# Minibinder design against ribosomal RNA large subunit methyltransferase H

The target was ribosomal RNA large subunit methyltransferase H from Gammaproteobacteria.

Target sequence: MHIRIIAVGDRQPPWVDNAFNIYTSRYPREWKFRLDIIPTIRRFKNDKSNHALESESEVILSKFSASDQTILLDEGGKQLNSKSLALKLTEWQSNGQDLCFIIGGPDGVSEKVRHQVSMIWSLSDLTLNHGMARVILAEQLYRAHSLQVGHPYHRE

Starting binder: GEEELEEELEELAEELEELYNYLSKSKHETVRTLASIVYTHYANAKKQVKDAEDDEDIEEILEDFVDMVKDMIDFLKDLKKKLEEAEKKQ

The predicted pose of the binder on its target:
């Protein structure tokens, strides 16, 4: 099972990238973890076409296949506690599918992306920005892995 | 100079500590987790700067650390704003 994060938004403070990497560097090697960053598209003040949103979403769609287990991070999705996430992770591993977590751009994702993903997951009832979402997702995946293998998580 | 950077860091450190103290006591697990992540990286970077105090490039190292702490403060302020907005909607 390979795991990817597809994130729209390539300009994060360096410490955010460092925090993210500390968690992802602890992932099991079997995950073959990758972060695919999609640059945000510039929005023009008077542009009513949603061009940036649609362009970002088409790139997202090009990054995964129908056989992938795709999880969109969105505040309107289902919330999972750490035990439930660990159980889901075990289920996905047993299905032999690759996992793809998606963090949308400033305006979220297109309806086409929303209709094609396998699941919509809410990390919190707060509206998280991209840096917050990226870091907490990395932490939550590490926590779920730690629960799967019975590892004490030092930050608890 | 180096003294000016160190004085600026003292002020920024106070601000970061206050934000962390407030956010780490939040009822929202996500808020506490994000605050803890920020503080852990701040503490690690602070130790690295202290360990580099005799480095000939210390002024540049301090400038980079000041910038990092400012970014961390901005992150914590935005987190506080999102927490407050969520509490008002409830």

All structures and binding outcomes described here were computed, not measured.

## Step 1: I37L and M68Y

With I37L and M68Y, the binder was a poorer predicted binder than the reference, meaning the best design so far (here the starting one). In binder helix 2, Ile37 had touched target Tyr23, Val135 and Glu139, whereas leucine, branched differently, reached only Tyr23. In helix 3, Tyr68 kept methionine's contact with target Trp15, added Pro14 and hydrogen-bonded to Asn18. The loss at 37 may have outweighed these gains, though neither mutation was tested alone.

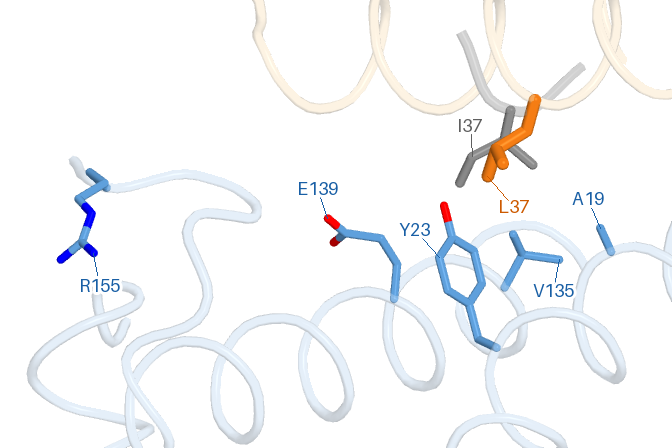
I37L, with the old side chain in gray, the new one in orange and target residues, including Tyr23, Val135 and Glu139, in blue. Dashes in these pictures mark polar contacts in a single prediction; the text follows the consensus of the predictions, so the two can differ.

## Step 2: L83V

L83V left predicted binding about the same, and the reference stayed. Leucine and valine at this helix 3 position both only grazed target Leu126. Binder Asp78 lost its hydrogen bond to target Asn129 and its contact with Met132, at no evident cost.

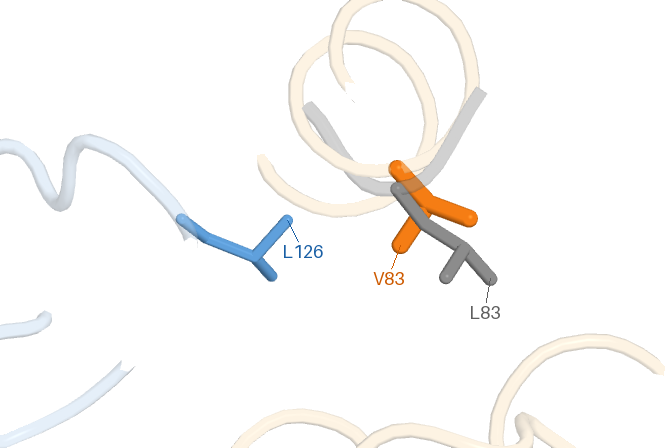
L83V beside target Leu126.

## Step 3: L34E and K82P

The design carrying L34E and K82P was expected to be a much weaker binder. It could not be placed on the target with confidence, leaving no new contacts to read. Binder Leu34 had rested against hydrophobic target Met132 and Ile136, an unfavorable setting for a charge. Binder Lys82 had hydrogen-bonded to the backbone of target Thr127; proline cannot donate that bond and tends to disrupt helices. Either change could have been responsible.

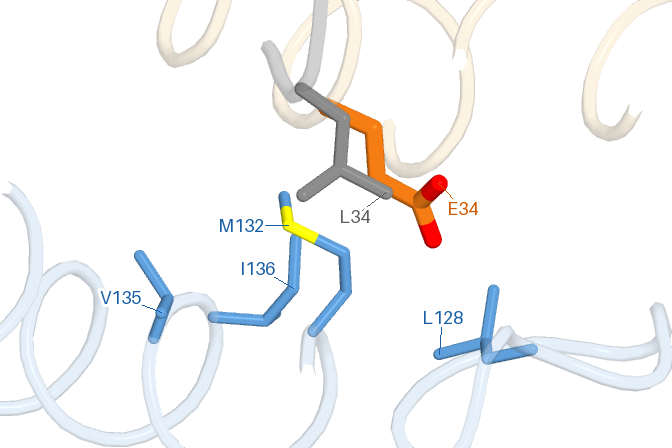
L34E with target Leu128, Met132, Val135 and Ile136.

## Step 4: T40W and F75M

Together, T40W and F75M gave a comparable predicted binder and were not kept. Position 40 in helix 2 made no lasting target contact with either side chain. In helix 3, Met75 preserved phenylalanine's contacts with target Trp15 and Met132 and added Gly131, while binder Thr33 lost target Ile136. A long, flexible hydrophobic residue could apparently stand in for the ring.

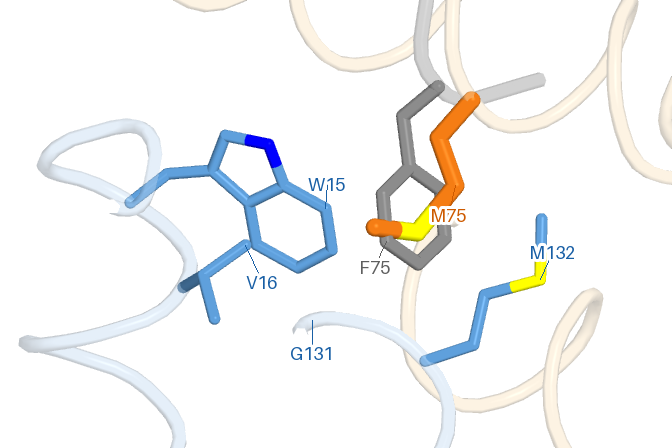
F75M with target Trp15, Val16, Gly131 and Met132.

## Step 5: S36Y

The S36Y variant was expected to bind about as well as the reference, which it did not replace. Neither serine nor tyrosine at this helix 2 position engaged the target consistently, so the added ring apparently had little to contribute.

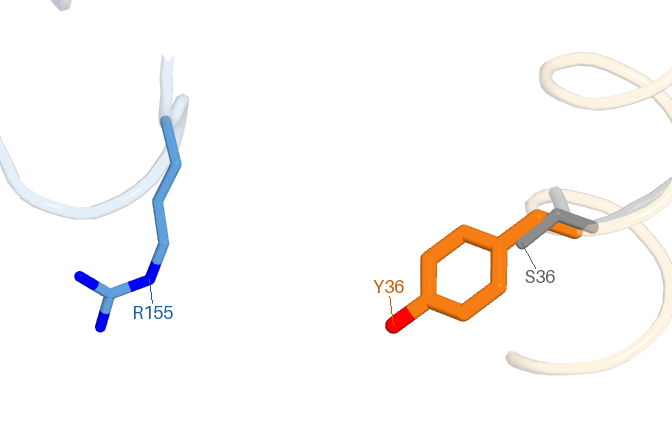
S36Y and target Arg155.

## Step 6: L79Y and L83A

Combining L79Y with L83A produced a far poorer predicted binder, with no reliable model of the complex. Binder Leu79 in helix 3 had lain against target Met132, while Leu83 had only brushed target Leu126. A bulky phenol may have fitted badly at 79, although alanine could also have removed support from the binder's own fold.

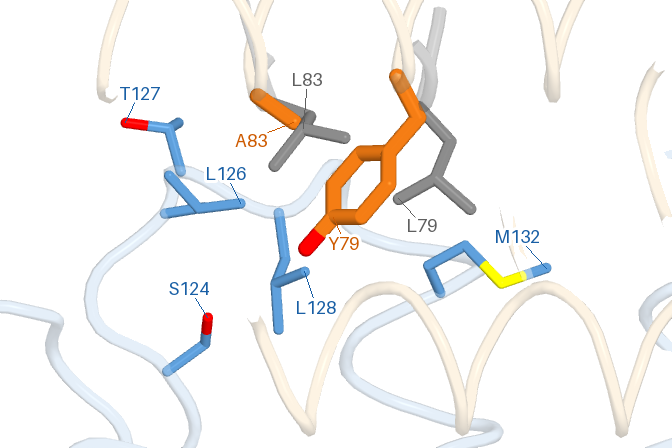
L79Y and L83A with target Ser124, Leu126, Thr127, Leu128 and Met132.

## Step 7: F75L and D78A

F75L with D78A was expected to make a weaker binder. Leu75 still touched target Trp15 and Met132, though with a smaller surface than phenylalanine offers. Ala78 could not form aspartate's hydrogen bond to target Asn129 and scarcely reached Met132. Since those Asp78 contacts had vanished harmlessly in step 2, their loss alone was an incomplete explanation.

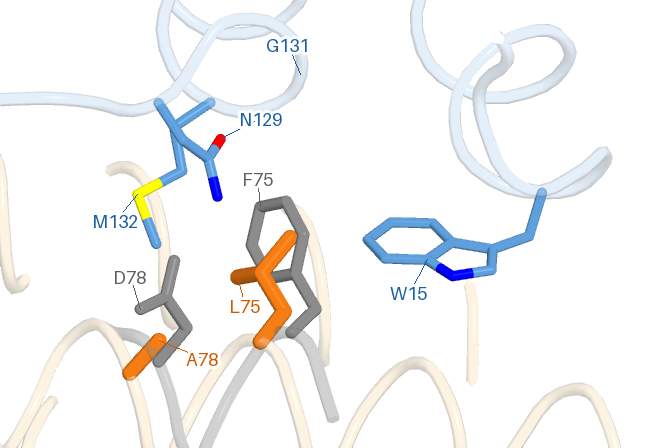
F75L and D78A with target Trp15, Asn129, Gly131 and Met132.

## Step 8: V38I and L79F

A much poorer predicted binder resulted from V38I and L79F. Ile38 in helix 2 touched target Trp15, as valine had. Phe79 extended beyond target Met132 to Leu126 and Leu128, and binder Leu83 also settled against Leu126. However, binder Thr33 lost target Ile136, and binder Asp78 lost Asn129 and Met132. The larger side chains may have shifted the binder's seating even as they touched more of the target.

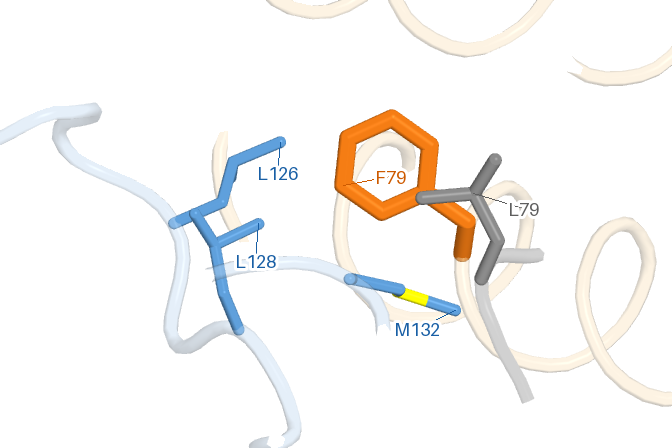
L79F with target Leu126, Leu128 and Met132.

## Step 9: T33R and L34E

With T33R and L34E in helix 2, the design was expected to be a far weaker binder. Thr33 had touched target Ile136 and Glu139. Arginine formed a salt bridge with Glu139 but also lay against the like charge of target Arg143. Glu34 kept Ile136 and exchanged Met132 for Leu128, placing a carboxylate among hydrophobic residues. Binder Ile37 traded target Val135 for Met132, and binder Asp78 lost its contacts. Repulsion and charge burial plausibly outweighed the salt bridge.

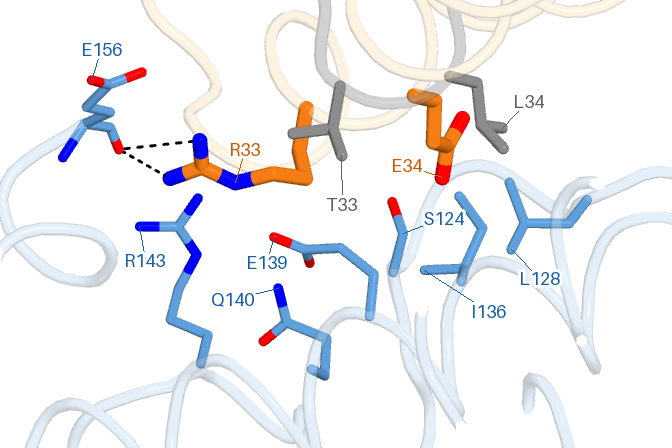
T33R and L34E with target residues including Leu128, Ile136, Glu139 and Arg143.

## Step 10: D71S

D71S gave a better predicted binder and became the reference. Asp71 in helix 3 had leaned on target Pro13, whereas serine hydrogen-bonded to target Trp15. As the only mutation, it accounted for the gain, probably because a small, neutral hydroxyl suited this largely nonpolar spot better than a carboxylate.

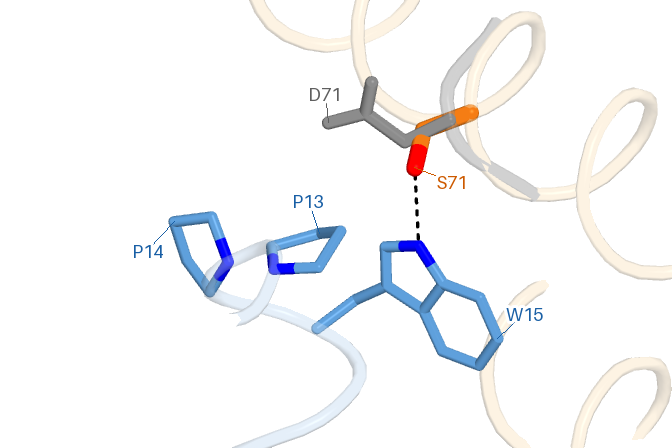
D71S with target Pro13, Pro14 and Trp15.

## Step 11: H41Q and K82R

Adding H41Q and K82R yielded a design expected to be a stronger binder, and both were carried forward with Ser71. His41 in helix 2 had touched target Asn18, Ala19 and Ile22. Glutamine gave up Ile22, kept Ala19, reached Trp15 and used its amide to hydrogen-bond to Asn18. Arg82 retained lysine's hydrogen bond to the target Thr127 backbone and its contacts with Thr127 and Met132, while trading Leu128 for Asn129. Either mutation, or both, could have supplied the gain.

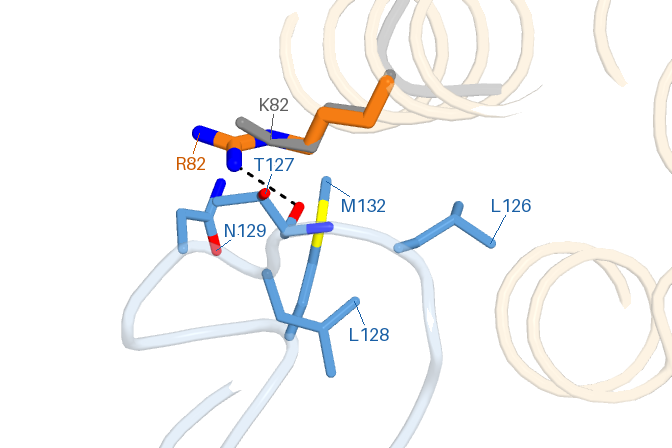
K82R with target Leu126, Thr127, Leu128, Asn129 and Met132.

## Step 12: L34N and L83E

The L34N and L83E variant was a far poorer predicted binder than the updated reference. Asn34 kept target Ile136 but lost Met132, and Glu83, like leucine, only skimmed target Leu126. Binder Thr30 and Thr33 both lost Ile136, and the hydrogen bond from binder Gln41 to target Asn18 became a simple contact. As with the L34E designs, a polar residue at this hydrophobic site was a likely cause, though it was not isolated.

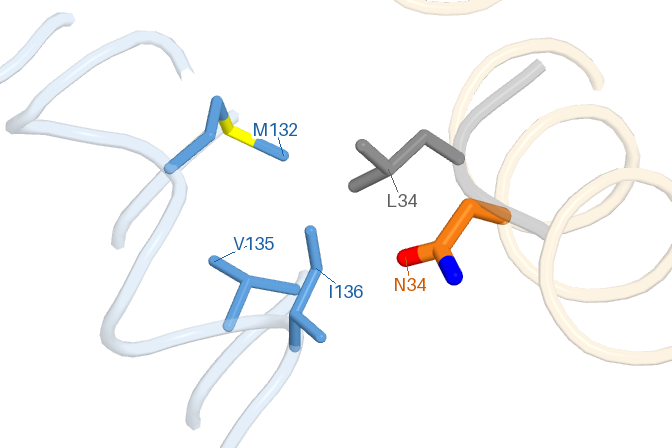
L34N with target Met132, Val135 and Ile136.

## Step 13: F75L and R82I

Pairing F75L with R82I was expected to give a much weaker binder. Leu75 again kept target Trp15 and Met132. Ile82 touched target Leu126, Thr127 and Met132, but lost Asn129 and could not hydrogen-bond to the Thr127 backbone. Binder Asp78 also lost its contacts, while binder Thr30 gained target Leu128. The target loop appeared to prefer a long donor at 82, although F75L, shared with step 7, may have contributed.

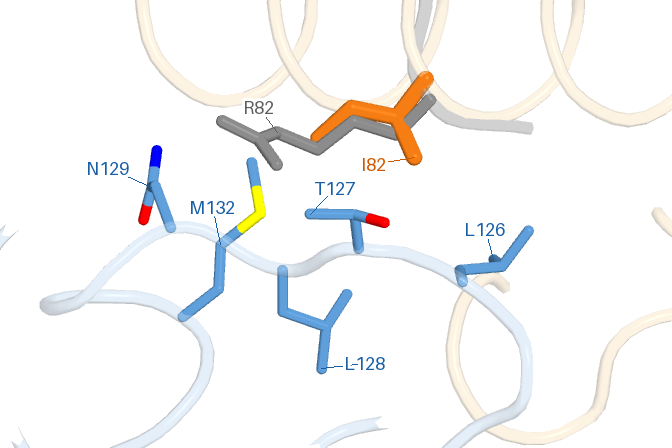
R82I with target Leu126, Thr127, Leu128, Asn129 and Met132.

## Step 14: M68F and L79F

M68F and L79F made for a much poorer predicted binder. Phe68 touched target Trp15 as methionine had, and Phe79 added Leu126 to Met132. Elsewhere, binder Thr30 hydrogen-bonded to the target Leu123 backbone and binder Phe75 gained target Val16 and Gly131. Binder His28, Thr33 and Gln41 lost target Leu126, Ile136 and Trp15, respectively. Such scattered changes suggested, as in step 8, that a ring at 79 disturbed the fit.

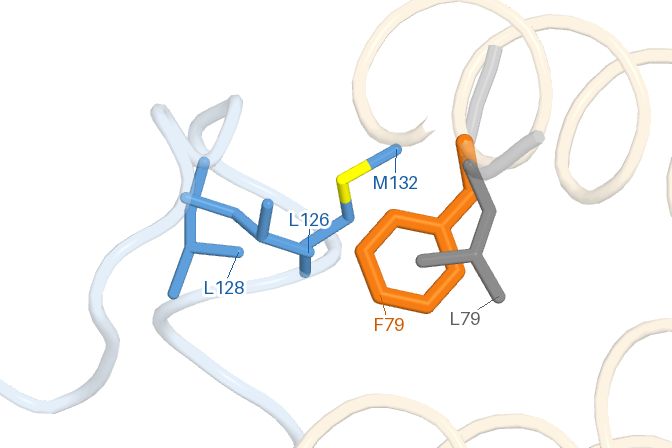
L79F with target Leu126, Leu128 and Met132.

## Step 15: R32Q

R32Q was neither a better nor a poorer predicted binder, so the reference stood. Arg32 in helix 2 had no persistent target contact, and glutamine merely brushed target Arg155. Binder Arg82 picked up target Leu126 without evident benefit.

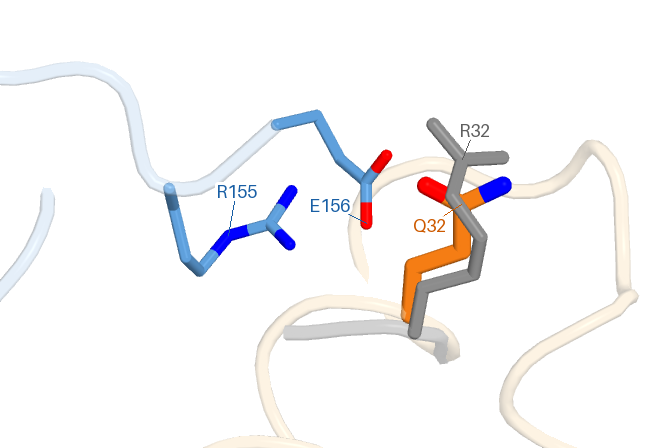
R32Q with target Arg155 and Glu156.

## Step 16: L79Q

On its own, L79Q was expected to produce a weaker binder. Glutamine gave up leucine's contact with target Met132, touched Leu128 and hydrogen-bonded to the backbone of Thr127 and Asn129. Binder Arg82 lost its own bond to Thr127, binder Leu34 lost target Ile136, and binder Asp78 lost Met132. Binder Phe75 gained target Pro13, Val16 and Asn129. The new hydrogen bonds apparently did not repay the lost hydrophobic packing and the displaced arginine bond.

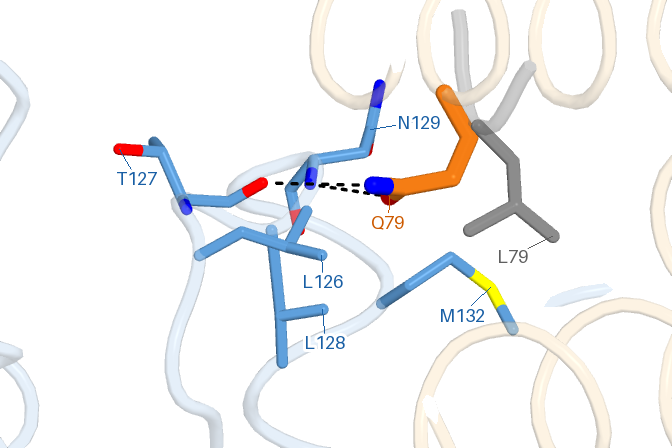
L79Q with target Leu126, Thr127, Leu128, Asn129 and Met132.

## Final design

The best design came from step 11 and carried H41Q, D71S and K82R. It was a far better predicted binder than the starting design, and its interface was modelled with confidence.

Final binder: GEEELEEELEELAEELEELYNYLSKSKHETVRTLASIVYTQYANAKKQVKDAEDDEDIEEILEDFVDMVKSMIDFLKDLKKRLEEAEKKQ

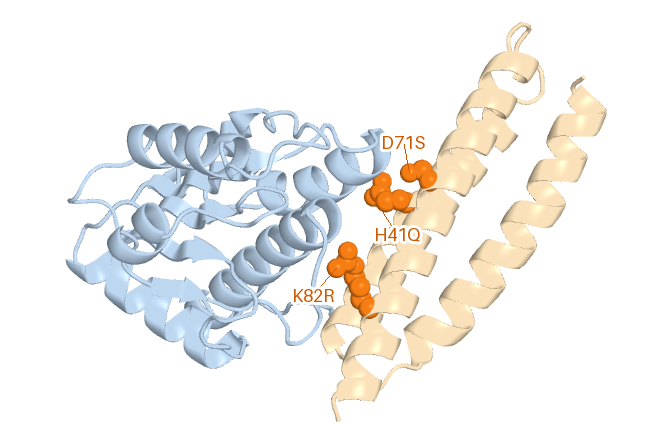
The final complex, with the target in pale blue, the binder in pale orange and side chains that differ from the start as orange spheres.

## What the predictions favored

The predictions favored a hydrophobic center on binder helices 2 and 3. Binder Val38, Met68, Met72 and Phe75 gathered around target Trp15, Leu34 covered Met132 and Ile136, Ile37 met Tyr23 and Val135, and Leu79 lay against Met132. Leucine was preferred at 34 and 79, and phenylalanine or methionine at 75. Binder His28, Val31 and Ala86 bordered target Leu126, while Thr30 and Thr33 flanked Ile136.

Around this center, the favored residues were hydrogen-bonding ones: a small hydroxyl at binder 71 for target Trp15, an amide at 41 for Asn18, and a long basic side chain at 82 for the Thr127 backbone. Only Ser71 was shown to help by itself. Changes at the peripheral binder positions 32, 36 and 40, and valine at 83, made little difference.

The predictions argued against polar residues at binder 34, aromatic rings or glutamine at 79, and side chains unable to donate a hydrogen bond at 82. Leucine at 37 or 75, arginine at 33 and aromatics at 68 also appeared only in poorer designs. Apart from L79Q, all these warnings rested on paired mutations. Extra contacts at one position were no guarantee of better predicted binding, especially when established ones were lost elsewhere.